# Reshaping a minibinder against a Saprospira CBS domain-containing protein

Target sequence, possibly one domain of the protein: MSNLSDFMNRPVSDIMTTKIKALIPTDSLEKVKELFENSNIHHIPVVRYKELVGIISHSDFEKAIHGARLHGEAQAEADNKALLAKYTVADLMTTKVVHIAPDAKIGVAAELLLINYFHALPIVSEEGDLVGIVSSHDVLKAVYKKAYPSEDI

Starting binder, 70 residues: MTIQEILKLLLRASKDNDPEAFKELLKELPEFVKDPVVKKEISEYLESGGDQRIPHFLLEILMHIIEDSR

The predicted pose of the binder on its target:
Amino acid sequence: MSNLSDFMNRPVSDIMTTKIKALIPTDSLEKVKELFENSNIHHIPVVRYKELVGIISHSDFEKAIHGARLHGEAQAEADNKALLAKYTVADLMTTKVVHIAPDAKIGVAAELLLINYFHALPIVSEEGDLVGIVSSHDVLKAVYKKAYPSEDI
Amino acid sequence: MTIQEILKLLLRASKDNDPEAFKELLKELPEFVKDPVVKKEISEYLESGGDQRIPHFLLEILMHIIEDSR
């Protein structure tokens, strides 16, 4: 038995994604739309230089443009262009972001993601820098790969 | 079909949040698992209509299957 308890005690930095798609506060909402449309992500972190300063959820973005979609496609596109031109990431982002340190245990990350309904969990250094992201799928994949390390998922 | 292939499909169904695909795959899994605890947990999940969160249930099943296959 590779002790699964030992695995859960390893640092979350062992499984985190380090190539992070992030926004800056001055980015347009047009860039937000592009990132959500080109990937299956639920949250995008917002950074100033390297520092985590906020997060944008897909649901909050959809709420911001919801009225445009109810008015039909032609009206929806016009309303969306005006909205996307008027507002920035800073206008929409949430600044109180739940995050954990890179030396936090995988088990702590798993509890937050699986019990507390977080879709993704930013990993933030002592200095406040965004250094990674972990998802519930990352945890599940890592557990599976512990038993079947040669399998491609 | 192998247990590894079923587990990979379950991981995909979990990632996609596809409860119907997840339930169909779970019906296949007991043929590849001997542990009566795992079989009971699957049966209870299916009887409940899959009300538990898919990623949480899948983690419990994976941990149990992997520990027993060592």

The site on this CBS domain-containing protein was largely helical, with hydrophobic Leu114, Leu140, Val143 and Tyr144 bordered by polar residues such as His137 and Glu151. The binder engaged it mainly through helices 1 and 4.

All structures and outcomes here were computed rather than measured. Each step applied substitutions to the best design so far, the incumbent.

## Step 1: p.Lys15Gln + p.Glu67Met

Gln15 with Met67 came out behind the starting design in the prediction. Binder Lys15 had rested against target His137, and Glu67 against target Met1. Both substitutions removed a charge, but the variant could not be placed reliably, leaving the cause open.

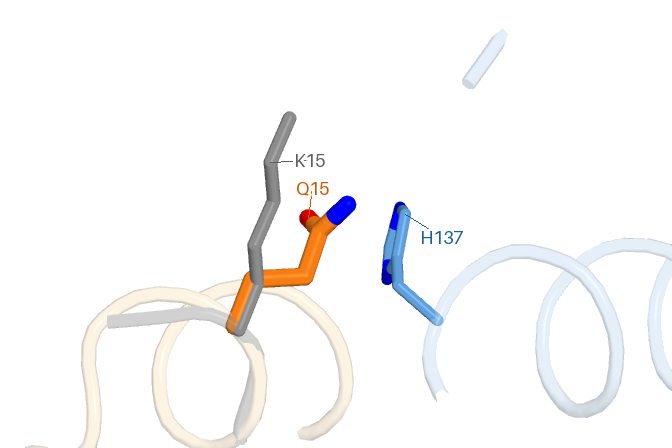
Binder p.Lys15Gln overlaid on the earlier pose, with the old side chain gray, the new one orange and target His137 blue. Throughout, dashed lines are the polar contacts of just the one model drawn; some don't hold up in repeat predictions, and the text doesn't count them.

## Step 2: p.Arg53Gln + p.Leu58Gln + p.Glu67Lys

The calculation strongly disfavored two glutamines plus Lys67. Binder loop residue Arg53 had hydrogen-bonded to the backbone of target Leu114, while Leu58 covered target Leu140. No dependable complex emerged. A polar amide may suit Leu140 poorly, although the charge reversal at 67 could also have contributed.

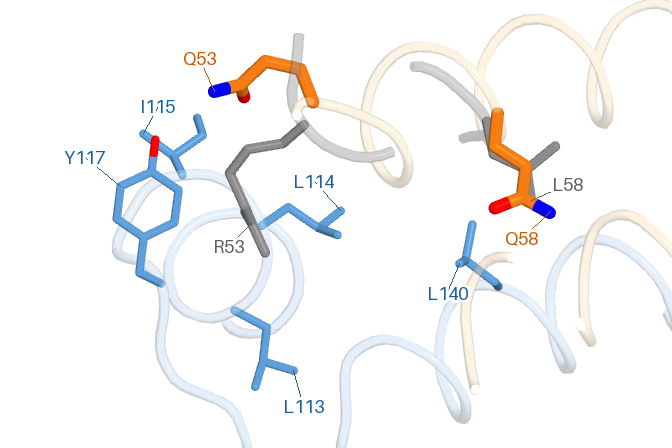
Binder p.Arg53Gln + p.Leu58Gln on the earlier pose, near target Leu114, Tyr117 and Leu140.

## Step 3: p.Leu59Met + p.Glu67Met + p.Arg70Trp

Predicted affinity decreased sharply with two methionines and a terminal tryptophan. Leu59, on binder helix 4, had sat among target Leu114, Leu140 and Val143, whereas Arg70 had no stable partner. Flexible methionine may have fitted that patch less well, but the new arrangement was uncertain.

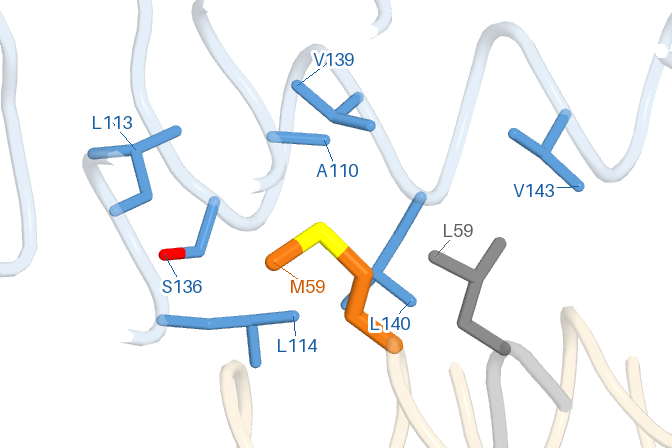
Binder p.Leu59Met among target Leu114, Val139, Leu140 and Val143.

## Step 4: p.Leu11Arg + p.Arg53Ala + p.Arg70Met

The variant with Arg11, Ala53 and Met70 fell far behind in the prediction. Leu11, on binder helix 1, had met target Leu140, Tyr144 and Ile153. Burying a charge there was probably costly, and alanine lacked Arg53's hydrogen-bonding group, though no trustworthy model showed either effect.

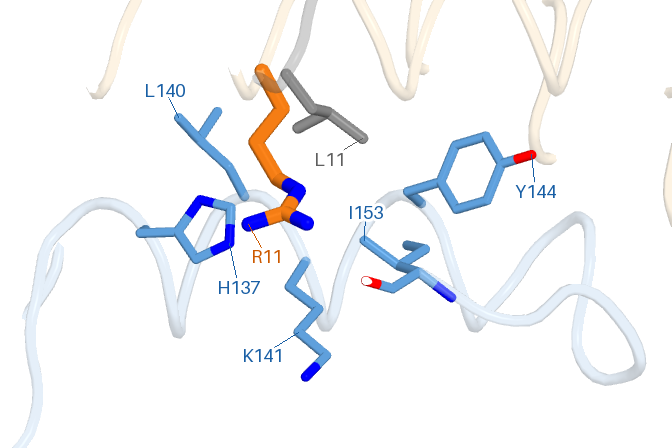
Binder p.Leu11Arg on the earlier pose, facing target Leu140, Tyr144 and Ile153.

## Step 5: p.Leu7Ile + p.Leu59Val + p.Arg70Lys

These three conservative substitutions were disfavored by the calculation. Binder Leu7 had lain against target Tyr144 and Tyr148. Isoleucine and valine branch close to the backbone, so they may have lacked leucine's reach; their actual contacts could not be assigned.

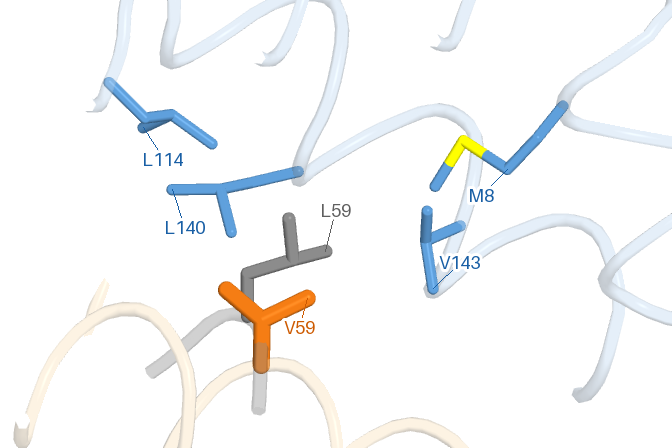
Binder p.Leu59Val on the earlier pose, beside target Leu114, Leu140 and Val143.

## Step 6: p.Ile66Val + p.Arg70Glu

With Val66 and Glu70, predicted affinity increased, and this design became the incumbent. Near the end of helix 4, the smaller valine kept target Ala147 but gave up Val143. Glu70, like the arginine, had no persistent contact, while binder His56 gained one with target Ile115. These shifts did not clearly explain the gain.

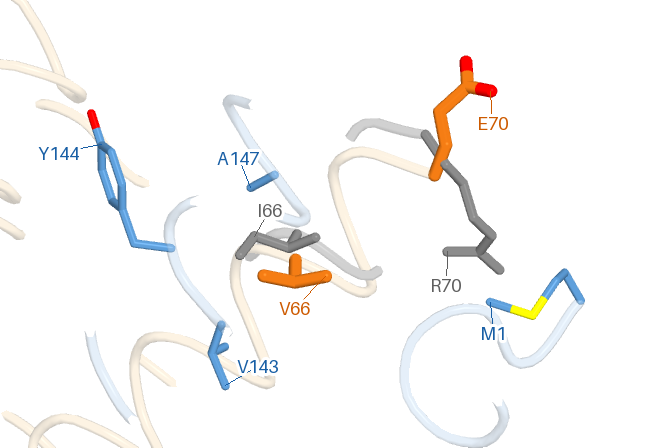
Binder p.Ile66Val + p.Arg70Glu with target Met1, Val143 and Ala147.

## Step 7: p.Leu7Glu + p.Leu59Ile

Glu7 with Ile59 trailed the new incumbent by a wide margin in the prediction. The binder's placement was unresolved. A carboxylate was presumably a poor replacement for leucine against target Tyr144 and Tyr148, and altered branching at 59 may have added to the cost.

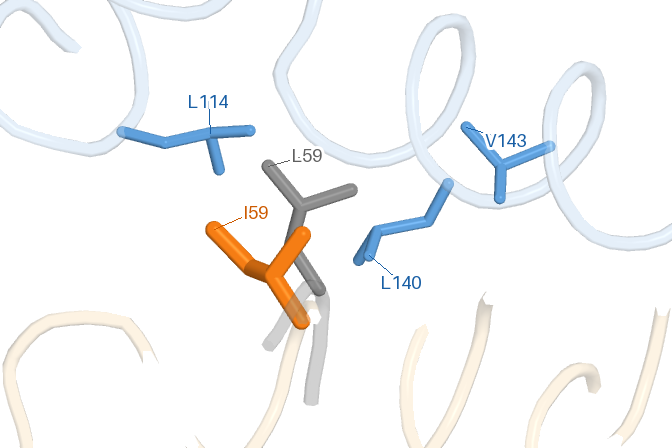
Binder p.Leu59Ile on the earlier pose, near target Leu114, Leu140 and Val143.

## Step 8: p.Gln4Pro + p.Lys15His + p.Pro55Glu

The calculation favored Pro4, His15 and Glu55, and all were carried forward. Pro4 kept glutamine's contacts with target Tyr148 and Glu151, adding packing and a backbone hydrogen bond to Tyr144. His15 retained target His137, reached His42 and hydrogen-bonded to Asn40. Glu55 settled against target Ser136 and Leu140, which proline had only grazed.

Binder Arg53 and His56 also gained hydrogen bonds, although His56 left target Ile115. Proline is well tolerated near a helix's start, and histidine's polar ring plausibly suited the polar rim, but no substitution could be credited alone.

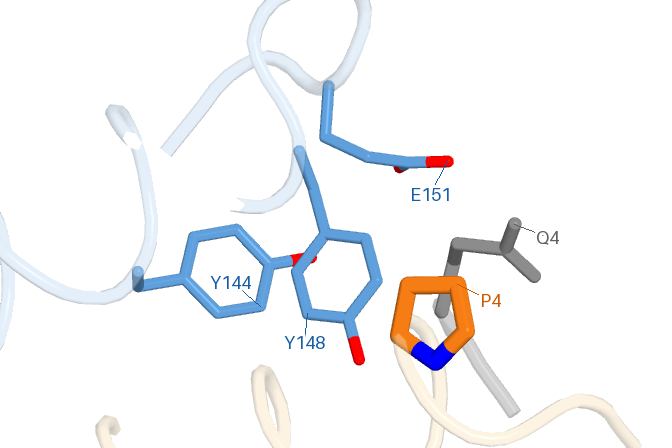
Binder p.Gln4Pro beside target Tyr144, Tyr148 and Glu151.

## Step 9: p.Pro4Met + p.Leu58Trp + p.Leu59Met

Predicted affinity decreased with Met4, Trp58 and Met59. Met4 kept the backbone hydrogen bond to target Tyr144 but lost proline's packing there. Trp58 still met only target Leu140, while Met59 extended to target Ala110 and Ser136. Touching more residues apparently did not mean fitting better.

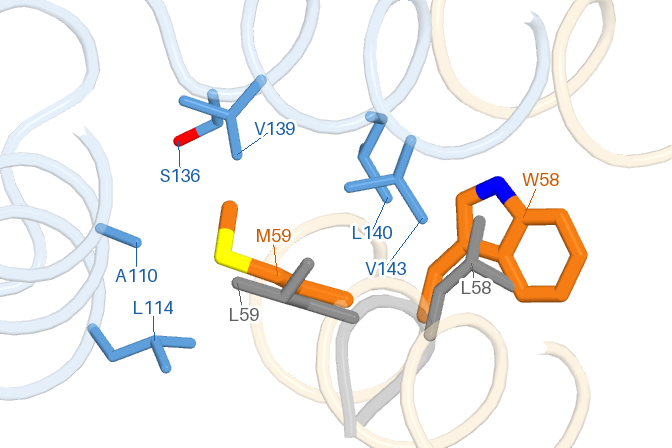
Binder p.Leu58Trp + p.Leu59Met near target Ala110, Leu114, Ser136 and Leu140.

## Step 10: p.Lys8Ile + p.Glu55Gln + p.Glu67Tyr

Replacing these three charged residues was heavily disfavored by the calculation. Binder Lys8 had lain along target Tyr144, formed a salt bridge with Glu151 and hydrogen-bonded to the Asp152 backbone. Isoleucine could supply neither polar interaction, a likely penalty, though without a reliable pose the other substitutions remained suspects.

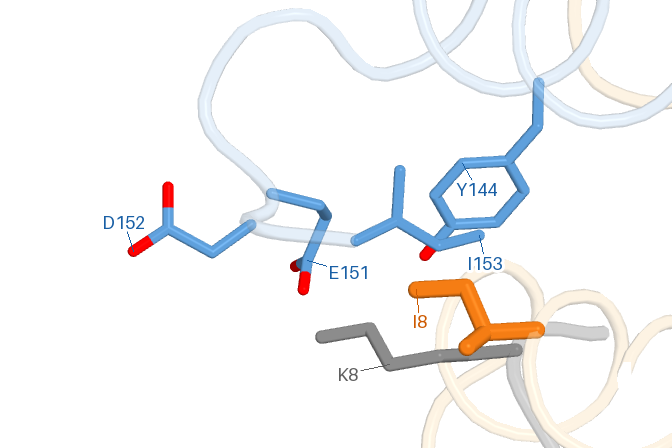
Binder p.Lys8Ile on the earlier pose, with target Tyr144, Glu151 and Asp152.

## Step 11: p.Lys8Arg + p.Leu58Phe

Arg8 with Phe58 came out about level in the prediction, so the incumbent stayed. Arginine preserved the target Tyr144 contact and Glu151 salt bridge but lost the Asp152 bond. Phenylalanine covered target Leu140 as leucine had. Keeping the charge and the hydrophobic contact seemed sufficient here.

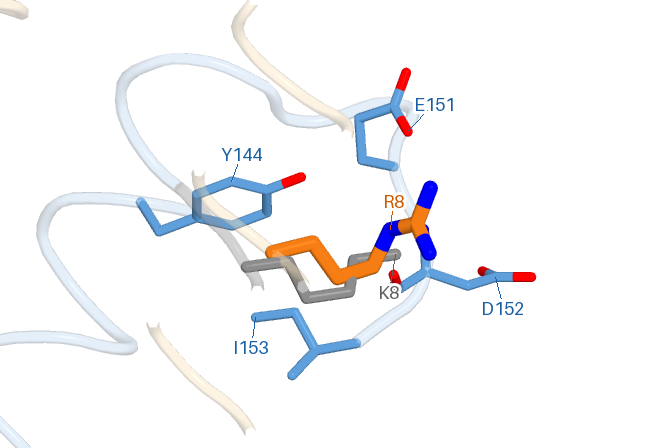
Binder p.Lys8Arg near target Tyr144, Glu151 and Asp152.

## Step 12: p.Leu11Ile + p.His56Gln + p.Met63Leu

The design with Ile11, Gln56 and Leu63 came out ahead in the prediction and became the incumbent. Ile11 kept leucine's partners. Gln56 exchanged histidine's hydrogen bond to the target Leu114 backbone for one to the Phe118 backbone, and leaned on Tyr117. Leu63 held target Met8 and added Leu4 and Val143. Together these changes may have outweighed binder Arg53's lost bond to target His119.

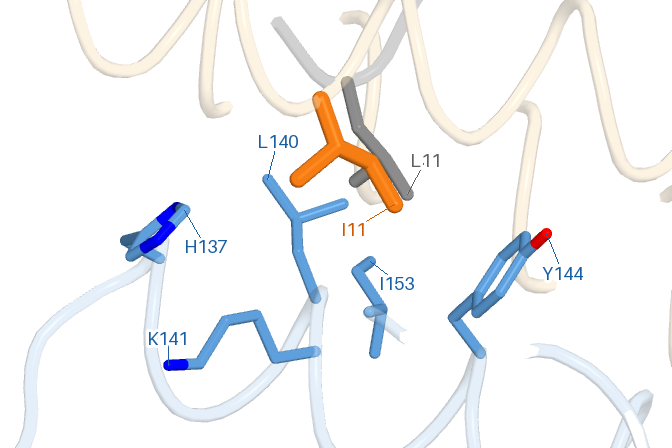
Binder p.Leu11Ile facing target Leu140, Tyr144 and Ile153.

## Step 13: p.Lys23Met + p.Val38Ile + p.Arg53Asn

Predicted affinity was essentially unchanged with Met23, Ile38 and Asn53, and none was retained. Positions 23 and 38, on binder helices 2 and 3, had no lasting target contact before or after. Asn53 touched target His119 instead of Tyr117, and Gln56 switched its hydrogen bonding to the target Leu113 and Asn116 backbones. Arginine appeared dispensable in this background.

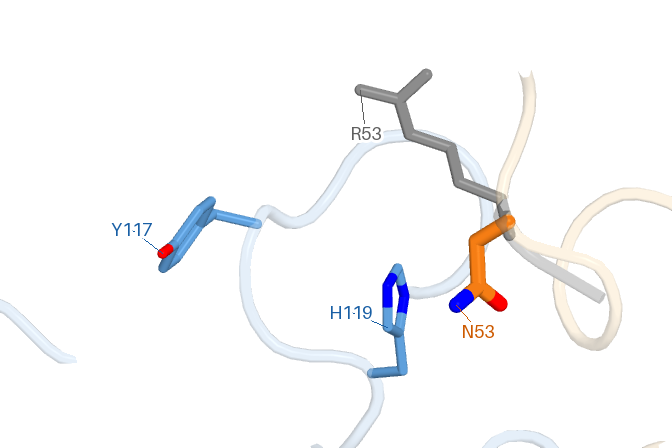
Binder p.Arg53Asn beside target Tyr117 and His119.

## Step 14: p.Gln56Phe + p.Leu58Gly + p.Leu62Trp

Phe56, Gly58 and Trp62 together produced a large decrease in predicted affinity. Phe56 met target Leu114 but forfeited glutamine's hydrogen bond, and Gly58 scarcely reached target Leu140. Trp62 added target Tyr144, evidently without compensating. Glycine may also have loosened helix 4.

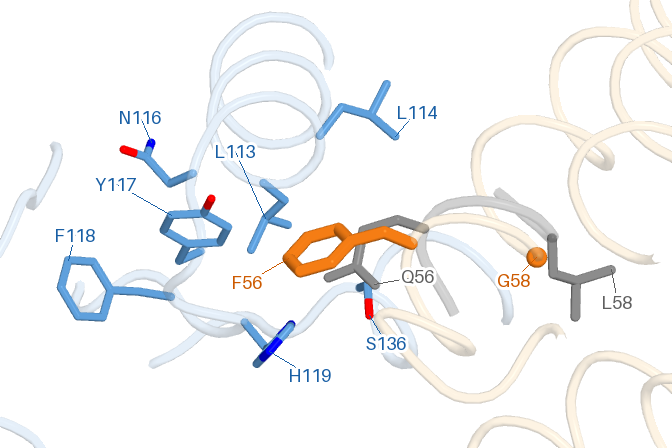
Binder p.Gln56Phe + p.Leu58Gly near target Leu114, Tyr117 and Phe118.

## Step 15: p.Leu7Tyr + p.His15Ser

The prediction put Tyr7 with Ser15 far behind. Serine was probably too short to reproduce His15's network with target Asn40, His42 and His137, and Tyr7 may have crowded the target tyrosines. No convincing complex was available to check either idea.

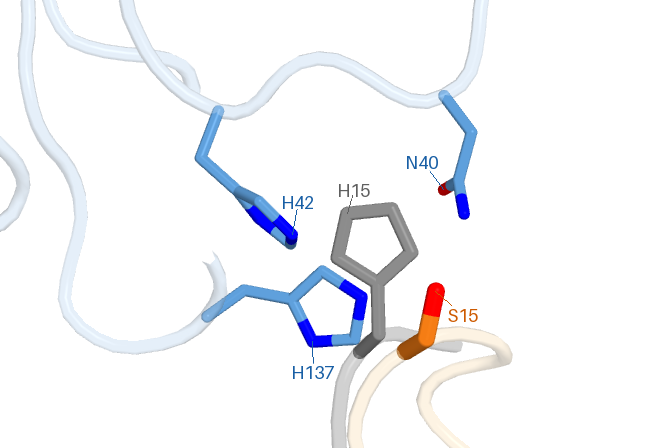
Binder p.His15Ser on the earlier pose, with target Asn40, His42 and His137.

## Step 16: p.Ile11Met + p.Leu58Ile + p.Val66Trp

Met11, Ile58 and Trp66 were strongly disfavored by the calculation. Met11 added target Lys141, Ile58 kept target Leu140, and Trp66 spread onto target Asn3, Val143 and Lys146. However, binder Lys8, Leu62 and Glu70 lost contact with target Ile153, Leu140 and Leu4, respectively, suggesting that the extra bulk displaced neighboring packing.

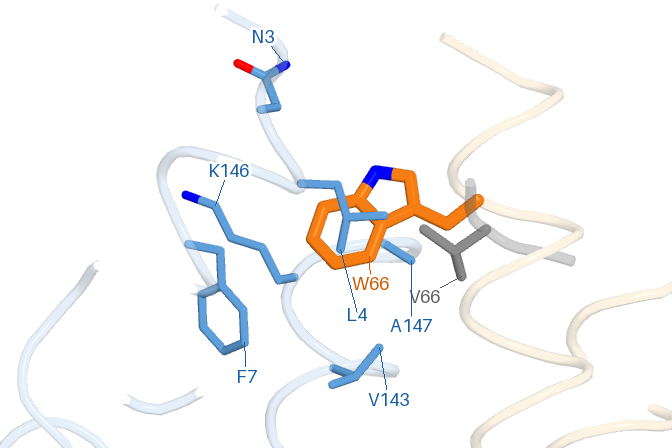
Binder p.Val66Trp among target Asn3, Leu4, Val143, Lys146 and Ala147.

## The final design and what the target favors

The design from step 12 was the best overall, far ahead of the start in the prediction and with a confidently modelled interface. It carried p.Gln4Pro + p.Leu11Ile + p.Lys15His + p.Pro55Glu + p.His56Gln + p.Met63Leu + p.Ile66Val + p.Arg70Glu.

Final binder: MTIPEILKLLIRASHDNDPEAFKELLKELPEFVKDPVVKKEISEYLESGGDQRIEQFLLEILLHIVEDSE

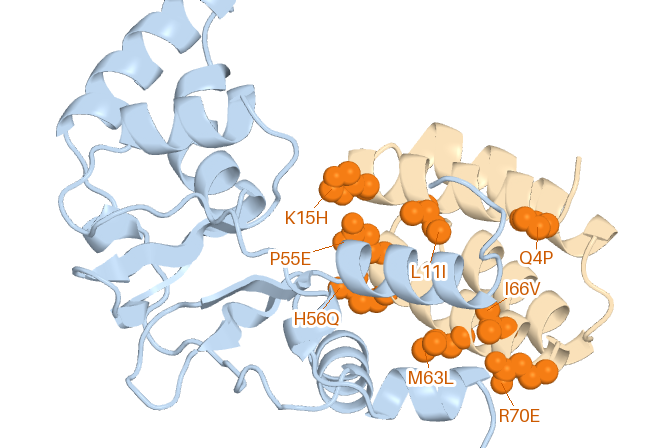
The final complex, with the target pale blue, the binder pale orange and side chains differing from the start as orange spheres.

The predictions favored a core of moderately sized aliphatic side chains. Binder Leu7 and Ile11 lay against target Tyr144, Leu58, Leu59 and Leu62 surrounded target Leu140, and Leu63 and Val66 met target Leu4. Phenylalanine was also tolerated at 58.

At the edges, they favored Pro4 by the target tyrosines, a positive residue at 8 for target Glu151, and hydrogen-bonding side chains: His15 for target Asn40 and Gln56 for the Phe118 backbone. In the final model, Glu70 also bonded to target Ser2.

Disfavored designs put charged or polar residues or glycine in the core, replaced Leu59, introduced tryptophan, removed the charge at 8 or shortened His15. Because every step combined substitutions, these individual preferences remain inferences.